The starting design was a 68-residue minibinder that sat against its target, a cupin type-2 domain-containing protein from Ilumatobacter, mainly by way of a strand and a helix. Every structure here was a computer model of the pair, and every binding outcome a prediction drawn from it, with nothing measured.

The target sequence: MCFMCVDDVEWEQLDWGSTGWVVRPQNVADASKMCVLDVKLDIGKGHDFHTHPNQEEIILVRSGTVEQWIGRERKFLTAGDSAFIPMGQVHASFVPTDAREPVRLFVVLGPSFGPNGYEAVDCSTEEPWASLRPT

The starting binder: GEERYYFYFYFTGTLKDKNGNPVTVTEIFVAVSTTPPDPDSPEYKAKYARARAVFERKAARINEKLQQ

Computed backbone of the complex, before any changes:
């Protein structure tokens, strides 16, 4: 399958938003080097600090403004901006509670890893990440 | 640097959407310690319980969305 049309994308609901599986082993069996996600982050939510021990990642902001963390460094990124996450690097993406719209991201991870081509390990319960964001 | 032990908690659960269809939720958490992990130790049990509590809250929020 070489065309990924919007109506064919399978969406997974998460506590912070949703993920659309654009490319993963279940829909593109020959895609061993990439996993591709369409990501919606809900206002006031975020994918808390996590890592991909076996994958590097690039995040392209399609719309909205994301509070993007890489390690202990934070930057607000808007449409057209991107972030590269080295393999194993702890990172997180948030949408402020006072944002006017959700955030949409286009995300590529490589290589494809695990049964979904994607594997995340939550770091949010351990220091320093548990205390890194003031609220 | 300081010696660190890393170990992982894998949690999975099955929810049902409003139509009764199964939805699987899986989360992996890292635990970090300066001592070797011991499942019977208070530290290990505390880290496990904290990670489990976070997983349960995430699952509950996903369930709310599934019921719309």

The binder's second strand ran alongside a target loop, with I28 and V30 hydrogen bonding, backbone to backbone, to the target's D122. Around that pairing, binder residues Y8, I28 and V30 leaned on the target's V121, while the binder's F29 covered the target's D122 and T125. The helix stretched from K47, paired with the target's E126, to I62 and K65, which met the target around Q13, L14 and D15. This was the first working design, the one a candidate had to beat.

## Candidate 1: K47Y, R50V and A51F

The first candidate changed the binder's helix with K47Y, R50V and A51F. K47 had formed a salt bridge with the target's E126. R50 had rested on the target's T125 and hydrogen bonded to its backbone, and A51 had grazed that same threonine.

Predicted binding was far weaker, and the edits were dropped. No reliable pose emerged. Removing positive charge beside an acidic loop may have hurt, as may crowding from the new rings, but the effects could not be separated.

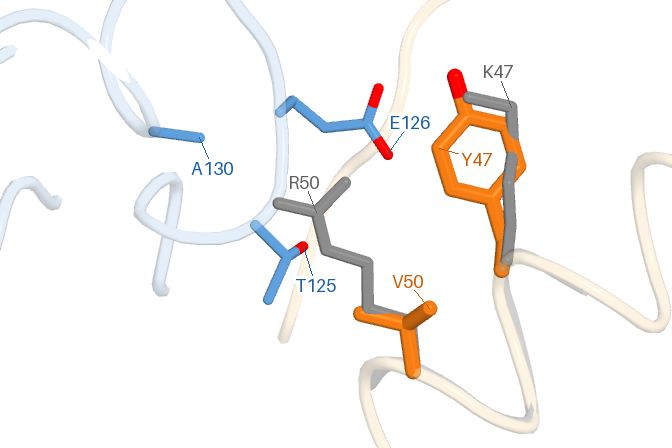
R50V and K47Y overlaid on the earlier pose, with old side chains in gray, new ones in orange, and target residues T125, E126 and A130 in blue. Here and below, any dashes link polar atoms that lie close in one sampled model; the text follows the consensus of the predictions, so the two can differ.

## Candidate 2: K47I

K47I came alone, replacing the lysine that paired with the target's E126 with a branched hydrocarbon.

This candidate scored far below the working design and could not be placed on the target with confidence. Neither isoleucine nor the earlier tyrosine could supply a positive charge, which suggested that the starting design relied on a partner for that glutamate.

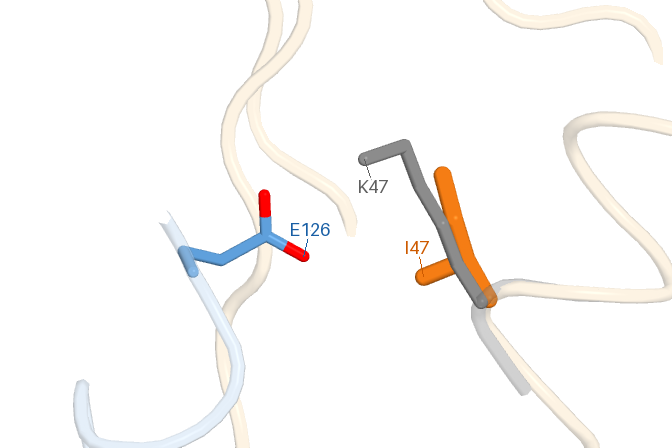
K47I overlaid on the earlier pose, beside the target's E126.

## Candidate 3: V30R, V32T and K58R

Next came V30R, V32T and K58R. Besides its backbone bond, V30 had touched the target's V121 and C123, while V32 had only brushed the target's E126. K58 had lain against the target's D15 and formed a salt bridge with its D122.

The combination was predicted to strengthen binding, and it became the working design. R30 kept the backbone bond but gave up the valine's packing, and T32 hydrogen bonded to the target's E126. R58 preserved the lysine's contacts and added a hydrogen bond to the target's S124. Arginine's broad charged tip can engage several oxygens at once, which plausibly suited this site, although this candidate alone could not assign the credit.

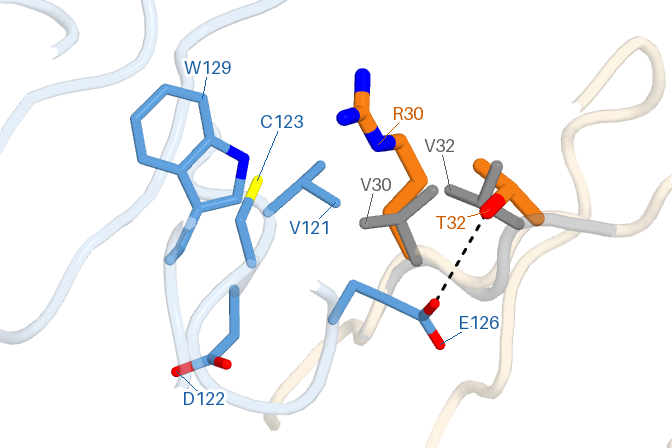
V30R and V32T with target residues V121, D122, C123, E126 and W129.

## Candidate 4: F29V and I62L

F29V shrank the ring that covered the target's D122 and T125, and I62L reshaped the side chain resting on the target's L14 and D15.

Together they were expected to hurt badly, and neither was kept. The model gave no dependable arrangement to inspect. Both replacements were still hydrophobic, so size or shape probably mattered at one or both positions.

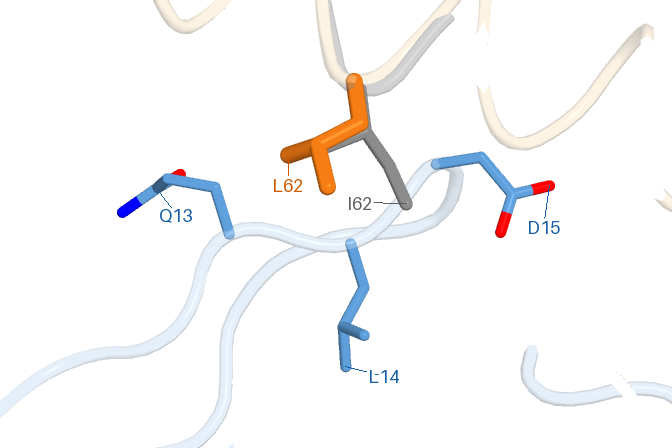
I62L overlaid on the earlier pose, near the target's Q13, L14 and D15.

## Candidate 5: Y8W and A31H

Y8W and A31H enlarged residues on the binder's first and second strands. Y8 had leaned on the target's V121, and A31 had scarcely reached the target's E126.

Predicted binding was much weaker, so the working design stood. With the pose uncertain, crowding by either larger side chain was only a possible explanation.

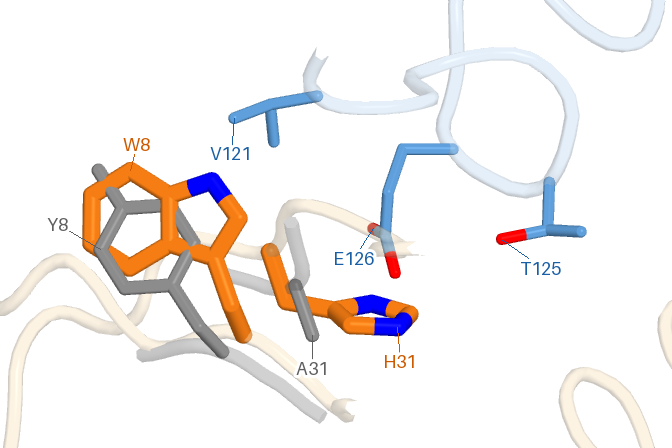
Y8W and A31H overlaid on the earlier pose, with the target's V121, T125 and E126.

## Candidate 6: Y8F

Y8F removed the hydroxyl from the tyrosine lying against the target's V121 and left the ring intact.

That edit was predicted to weaken binding sharply, and it was discarded. No trustworthy pose remained. The contacts did not explain the loss, since the tyrosine had shown no hydrogen bond to the target.

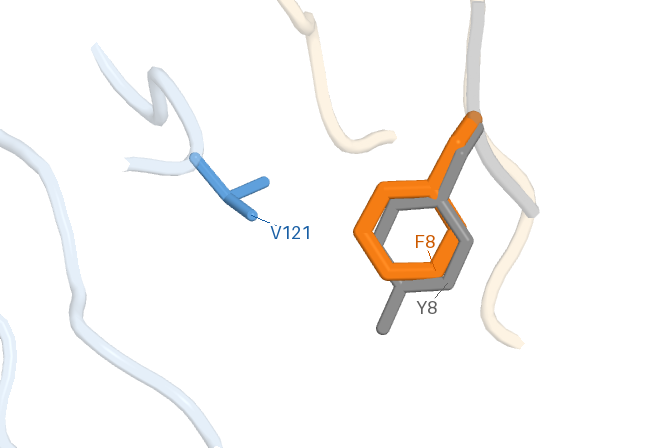
Y8F overlaid on the earlier pose, next to the target's V121.

## Candidate 7: F7Y and T12V

On the binder's first strand, F7Y added a hydroxyl and T12V exchanged one for a methyl group. Neither old residue had made lasting contact with the target.

The pair scored above the working design and was carried forward. The new residues also stayed clear of the target, so any benefit may have come through the binder's own fold.

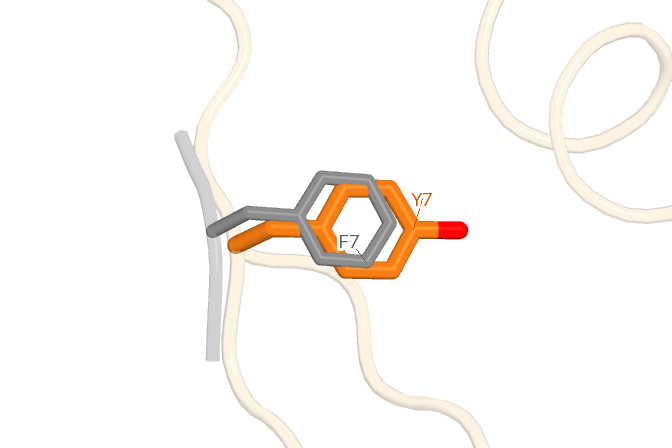
F7Y, with no target residue near enough to be drawn.

## Candidate 8: A49E

A49E put a negative charge on the binder's helix, where alanine had had no consistent contact with the target.

Predicted binding was stronger, and the edit joined the working design. E49 did not engage the target either. Elsewhere, the binder's T32 settled against the target's E126, and the binder's V54 came away from the target's T125. A small adjustment in how the binder sat was possible, but no direct contact accounted for the gain.

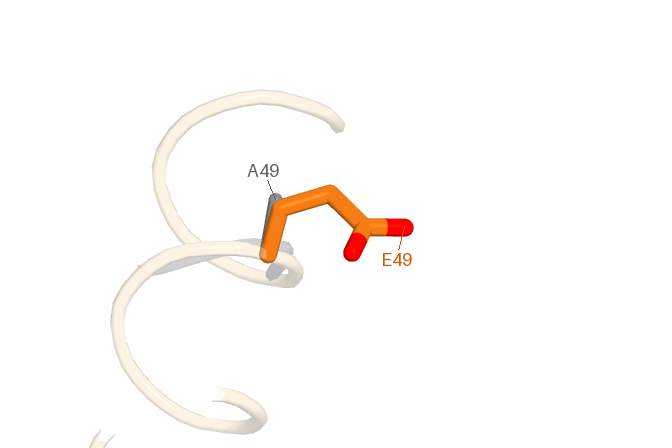
A49E, with no target residue within drawing range.

## Candidate 9: F29P, R30N and R58Y

This candidate combined F29P, R30N and R58Y. F29 had covered the target's D122 and T125. By now, R30 had a salt bridge to the target's E126 as well as its backbone bond, and R58 bridged the target's D15 and D122 while hydrogen bonding to its S124.

The set scored far below the working design and was rejected, with no credible pose. Proline tends to disrupt strands, and losing both arginines removed charge that had matched the target. Either could have been responsible.

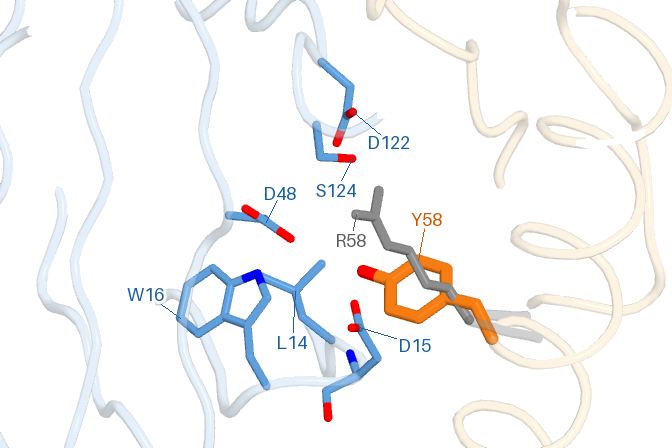
R58Y overlaid on the earlier pose, among target residues including D15, D48, D122 and S124.

## Candidate 10: Y6F and I62L

Here Y6F accompanied I62L. Y6 had just skimmed the target's E126, while I62 had nestled against the target's L14 and D15.

These edits were predicted to weaken binding greatly and were left behind. Neither new residue held a contact with the target. The binder's T32 also left the target's E126, and its R58 lost the salt bridge to the target's D15. Leucine at binder position 62 had now appeared in two large predicted losses, hinting that isoleucine's branching fitted better, though neither candidate isolated it.

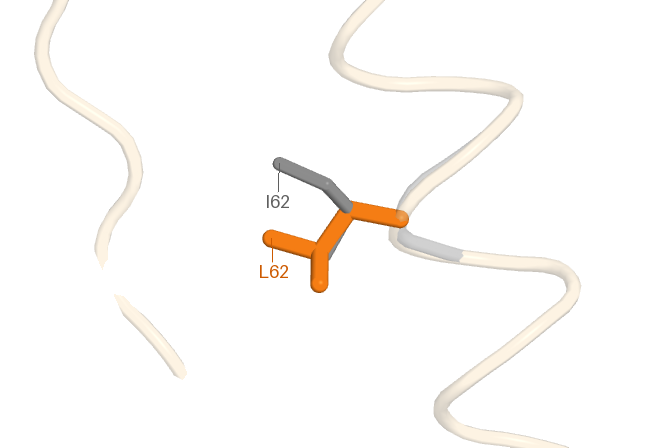
I62L with the old binder overlaid on the new pose and no target residue close enough to draw.

## Candidate 11: R30V and T32V

R30V and T32V restored the original valines. R30 had bonded to the backbone of the target's D122 and paired with its E126, the glutamate on which the binder's T32 rested.

Predicted binding was essentially unchanged, and the working design kept R30 and T32. V30 retained the backbone bond and again touched the target's V121 and C123. V32 rested on the target's E126, and the binder's K47 recovered its salt bridge there. The two arrangements seemed interchangeable, which pointed to K58R as the likely source of the gain in candidate 3.

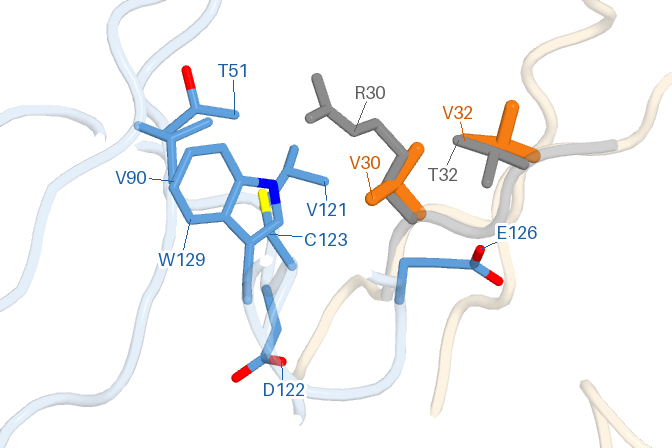
R30V and T32V among target residues including V121, D122, C123 and E126.

## Candidate 12: E27Y, R30Y and R58A

E27Y, R30Y and R58A each removed a charge. E27 had sat near the target's similarly charged D15 and D122. R58 had formed salt bridges with those aspartates, and R30 with the target's E126.

The trio was expected to hurt severely and was not adopted. The binder shifted, bringing Y30 against the target's G88 and leaving Y27 and A58 without stable partners. Any relief from repulsion was apparently outweighed, perhaps by the loss of the arginines.

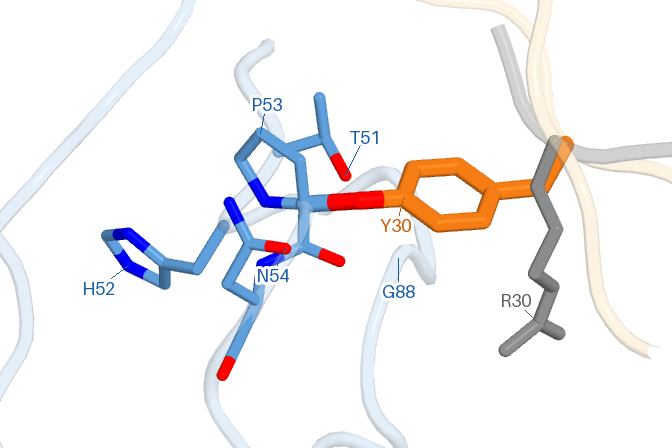
R30Y with the old binder overlaid on the new pose, near the target's T51, H52, P53, N54 and G88.

## Candidate 13: F29R

F29R replaced the ring over the target's D122 and T125 with a flexible, positively charged side chain.

This scored below the working design, so phenylalanine stayed. R29 still touched both target residues, adding a salt bridge to D122 and hydrogen bonds to S124 and T125. However, the binder's R58 lost its own bond to the target's S124. The arginines may have competed for the same oxygens, and the new polar contacts may not have made up for the ring's rigid, nonpolar face.

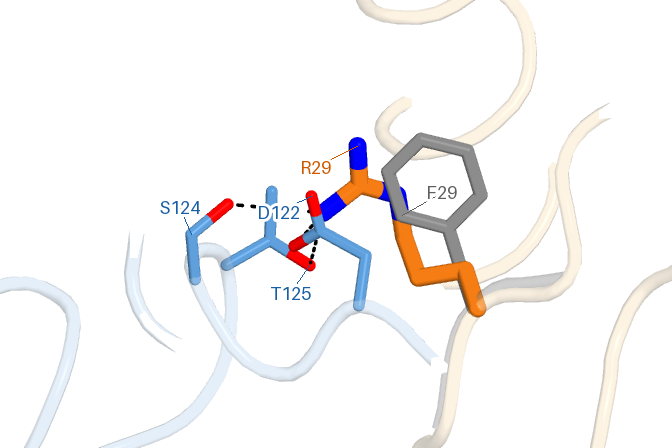
F29R with the target's D122, S124 and T125.

## Candidate 14: Y8K

Y8K put lysine in place of the tyrosine that leaned on the target's V121.

Predicted binding was far weaker, and the edit was set aside. K8 found no lasting partner. The binder's R30 and T32 both lost the target's E126, and its R58 traded a salt bridge with the target's D15 for one with D48. Taken with Y8F, this suggested that the whole tyrosine, ring and hydroxyl, helped seat the binder.

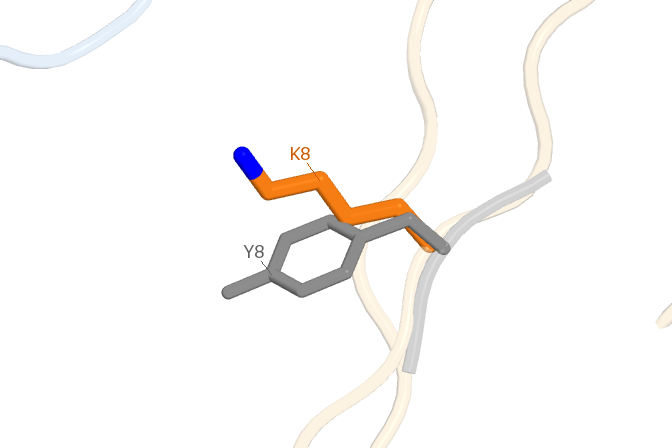
Y8K with the old binder overlaid on the new pose and no target residue near enough to show.

## Candidate 15: F29A

F29A cut the side chain covering the target's D122 and T125 down to a methyl group.

The edit was predicted to weaken binding drastically and was not retained. No convincing pose was found. Arginine had preserved the packing and cost less, so the likely lesson was that this position needed enough bulk to reach the target loop.

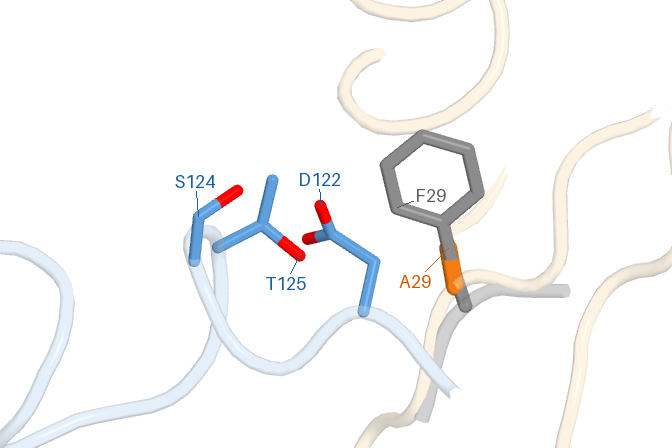
F29A overlaid on the earlier pose, beside the target's D122, S124 and T125.

## Candidate 16: Y6I, R58K and K65Q

Y6I, R58K and K65Q arrived together. Y6 had grazed the target's E126, and R58 had engaged the target's D15, D122 and S124. K65 had paired with the target's D42 and hydrogen bonded to its Q13 and the backbone of its L14 and G17.

Predicted binding was weaker, and the working design held. I6 made no regular contact. K58 kept only the target's D15, and Q65 merely rested on the target's Q13. The thinner polar network along the helix probably explained the decline, though no single edit could be blamed.

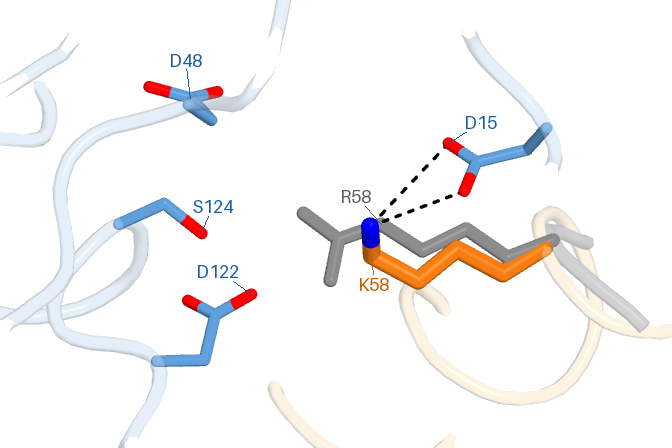
R58K with the target's D15, D48, D122 and S124.

## Candidate 17: R30Q, R58N and I62Q

R30Q, R58N and I62Q introduced neutral amides. The arginines had formed salt bridges with the target's E126, D15 and D122, and the isoleucine had lain against its L14 and D15.

This candidate scored far below the working design and went no further. Its placement was too uncertain to read. Amides can hydrogen bond, but presumably could not replace the lost charge, the hydrophobic packing, or both.

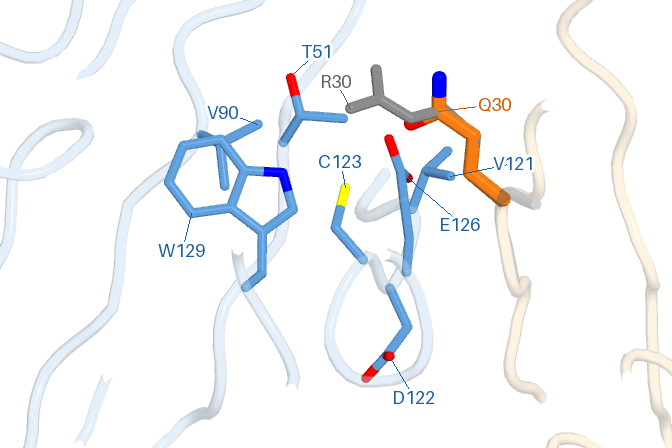
R30Q overlaid on the earlier pose, among target residues including V121, D122, C123 and E126.

## Candidate 18: F29A, T32R and I62M

F29A, T32R and I62M all altered packing residues. F29 had covered the target's D122 and T125, T32 had touched the target's E126, and I62 had met the target's L14 and D15.

The combination was expected to hurt greatly and was dropped, without a reliable pose. F29A had caused a large predicted loss by itself, so little could be learned about its companions.

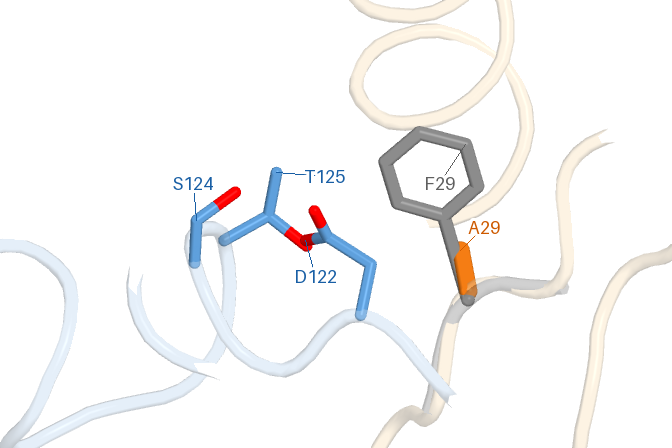
F29A overlaid on the earlier pose, with target residues D122, S124 and T125.

## The resulting design

The best design overall was candidate 8, carrying F7Y, T12V, V30R, V32T, A49E and K58R. Its predicted binding was far stronger than the starting design's, and its interface was modelled with confidence.

The final binder: GEERYYYYFYFVGTLKDKNGNPVTVTEIFRATSTTPPDPDSPEYKAKYERARAVFERRAARINEKLQQ

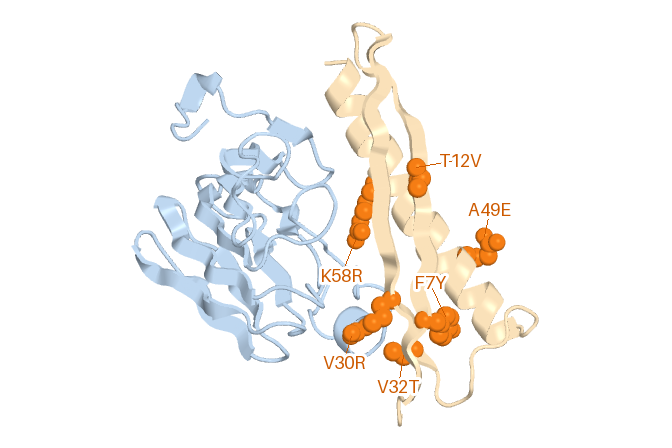
The whole final complex, with the target in pale blue, the binder in pale orange, and side chains that differ from the start as orange spheres.

## What the target wanted

The predictions favored a binder strand paired with the backbone of the target's D122 through positions 28 and 30, supported by particular aromatic side chains. These were tyrosine at binder position 8, against the target's V121, and phenylalanine at 29, over the target's D122 and T125. On the binder's helix they favored arginine at 58, spanning the target's D15, D122 and S124. Isoleucine at 62 by the target's L14 and lysine at 65 by the target's D42 also looked worth keeping, though neither was edited alone.

The target's E126 appeared to want a positive partner, which either K47 or R30 of the binder could supply. Binder positions 30 and 32 scored about equally as arginine and threonine or as two valines, and edits away from the interface could also help. The predictions argued against shrinking the binder's F29, replacing its Y8 even with phenylalanine, or stripping away the positive charges that faced this acidic surface.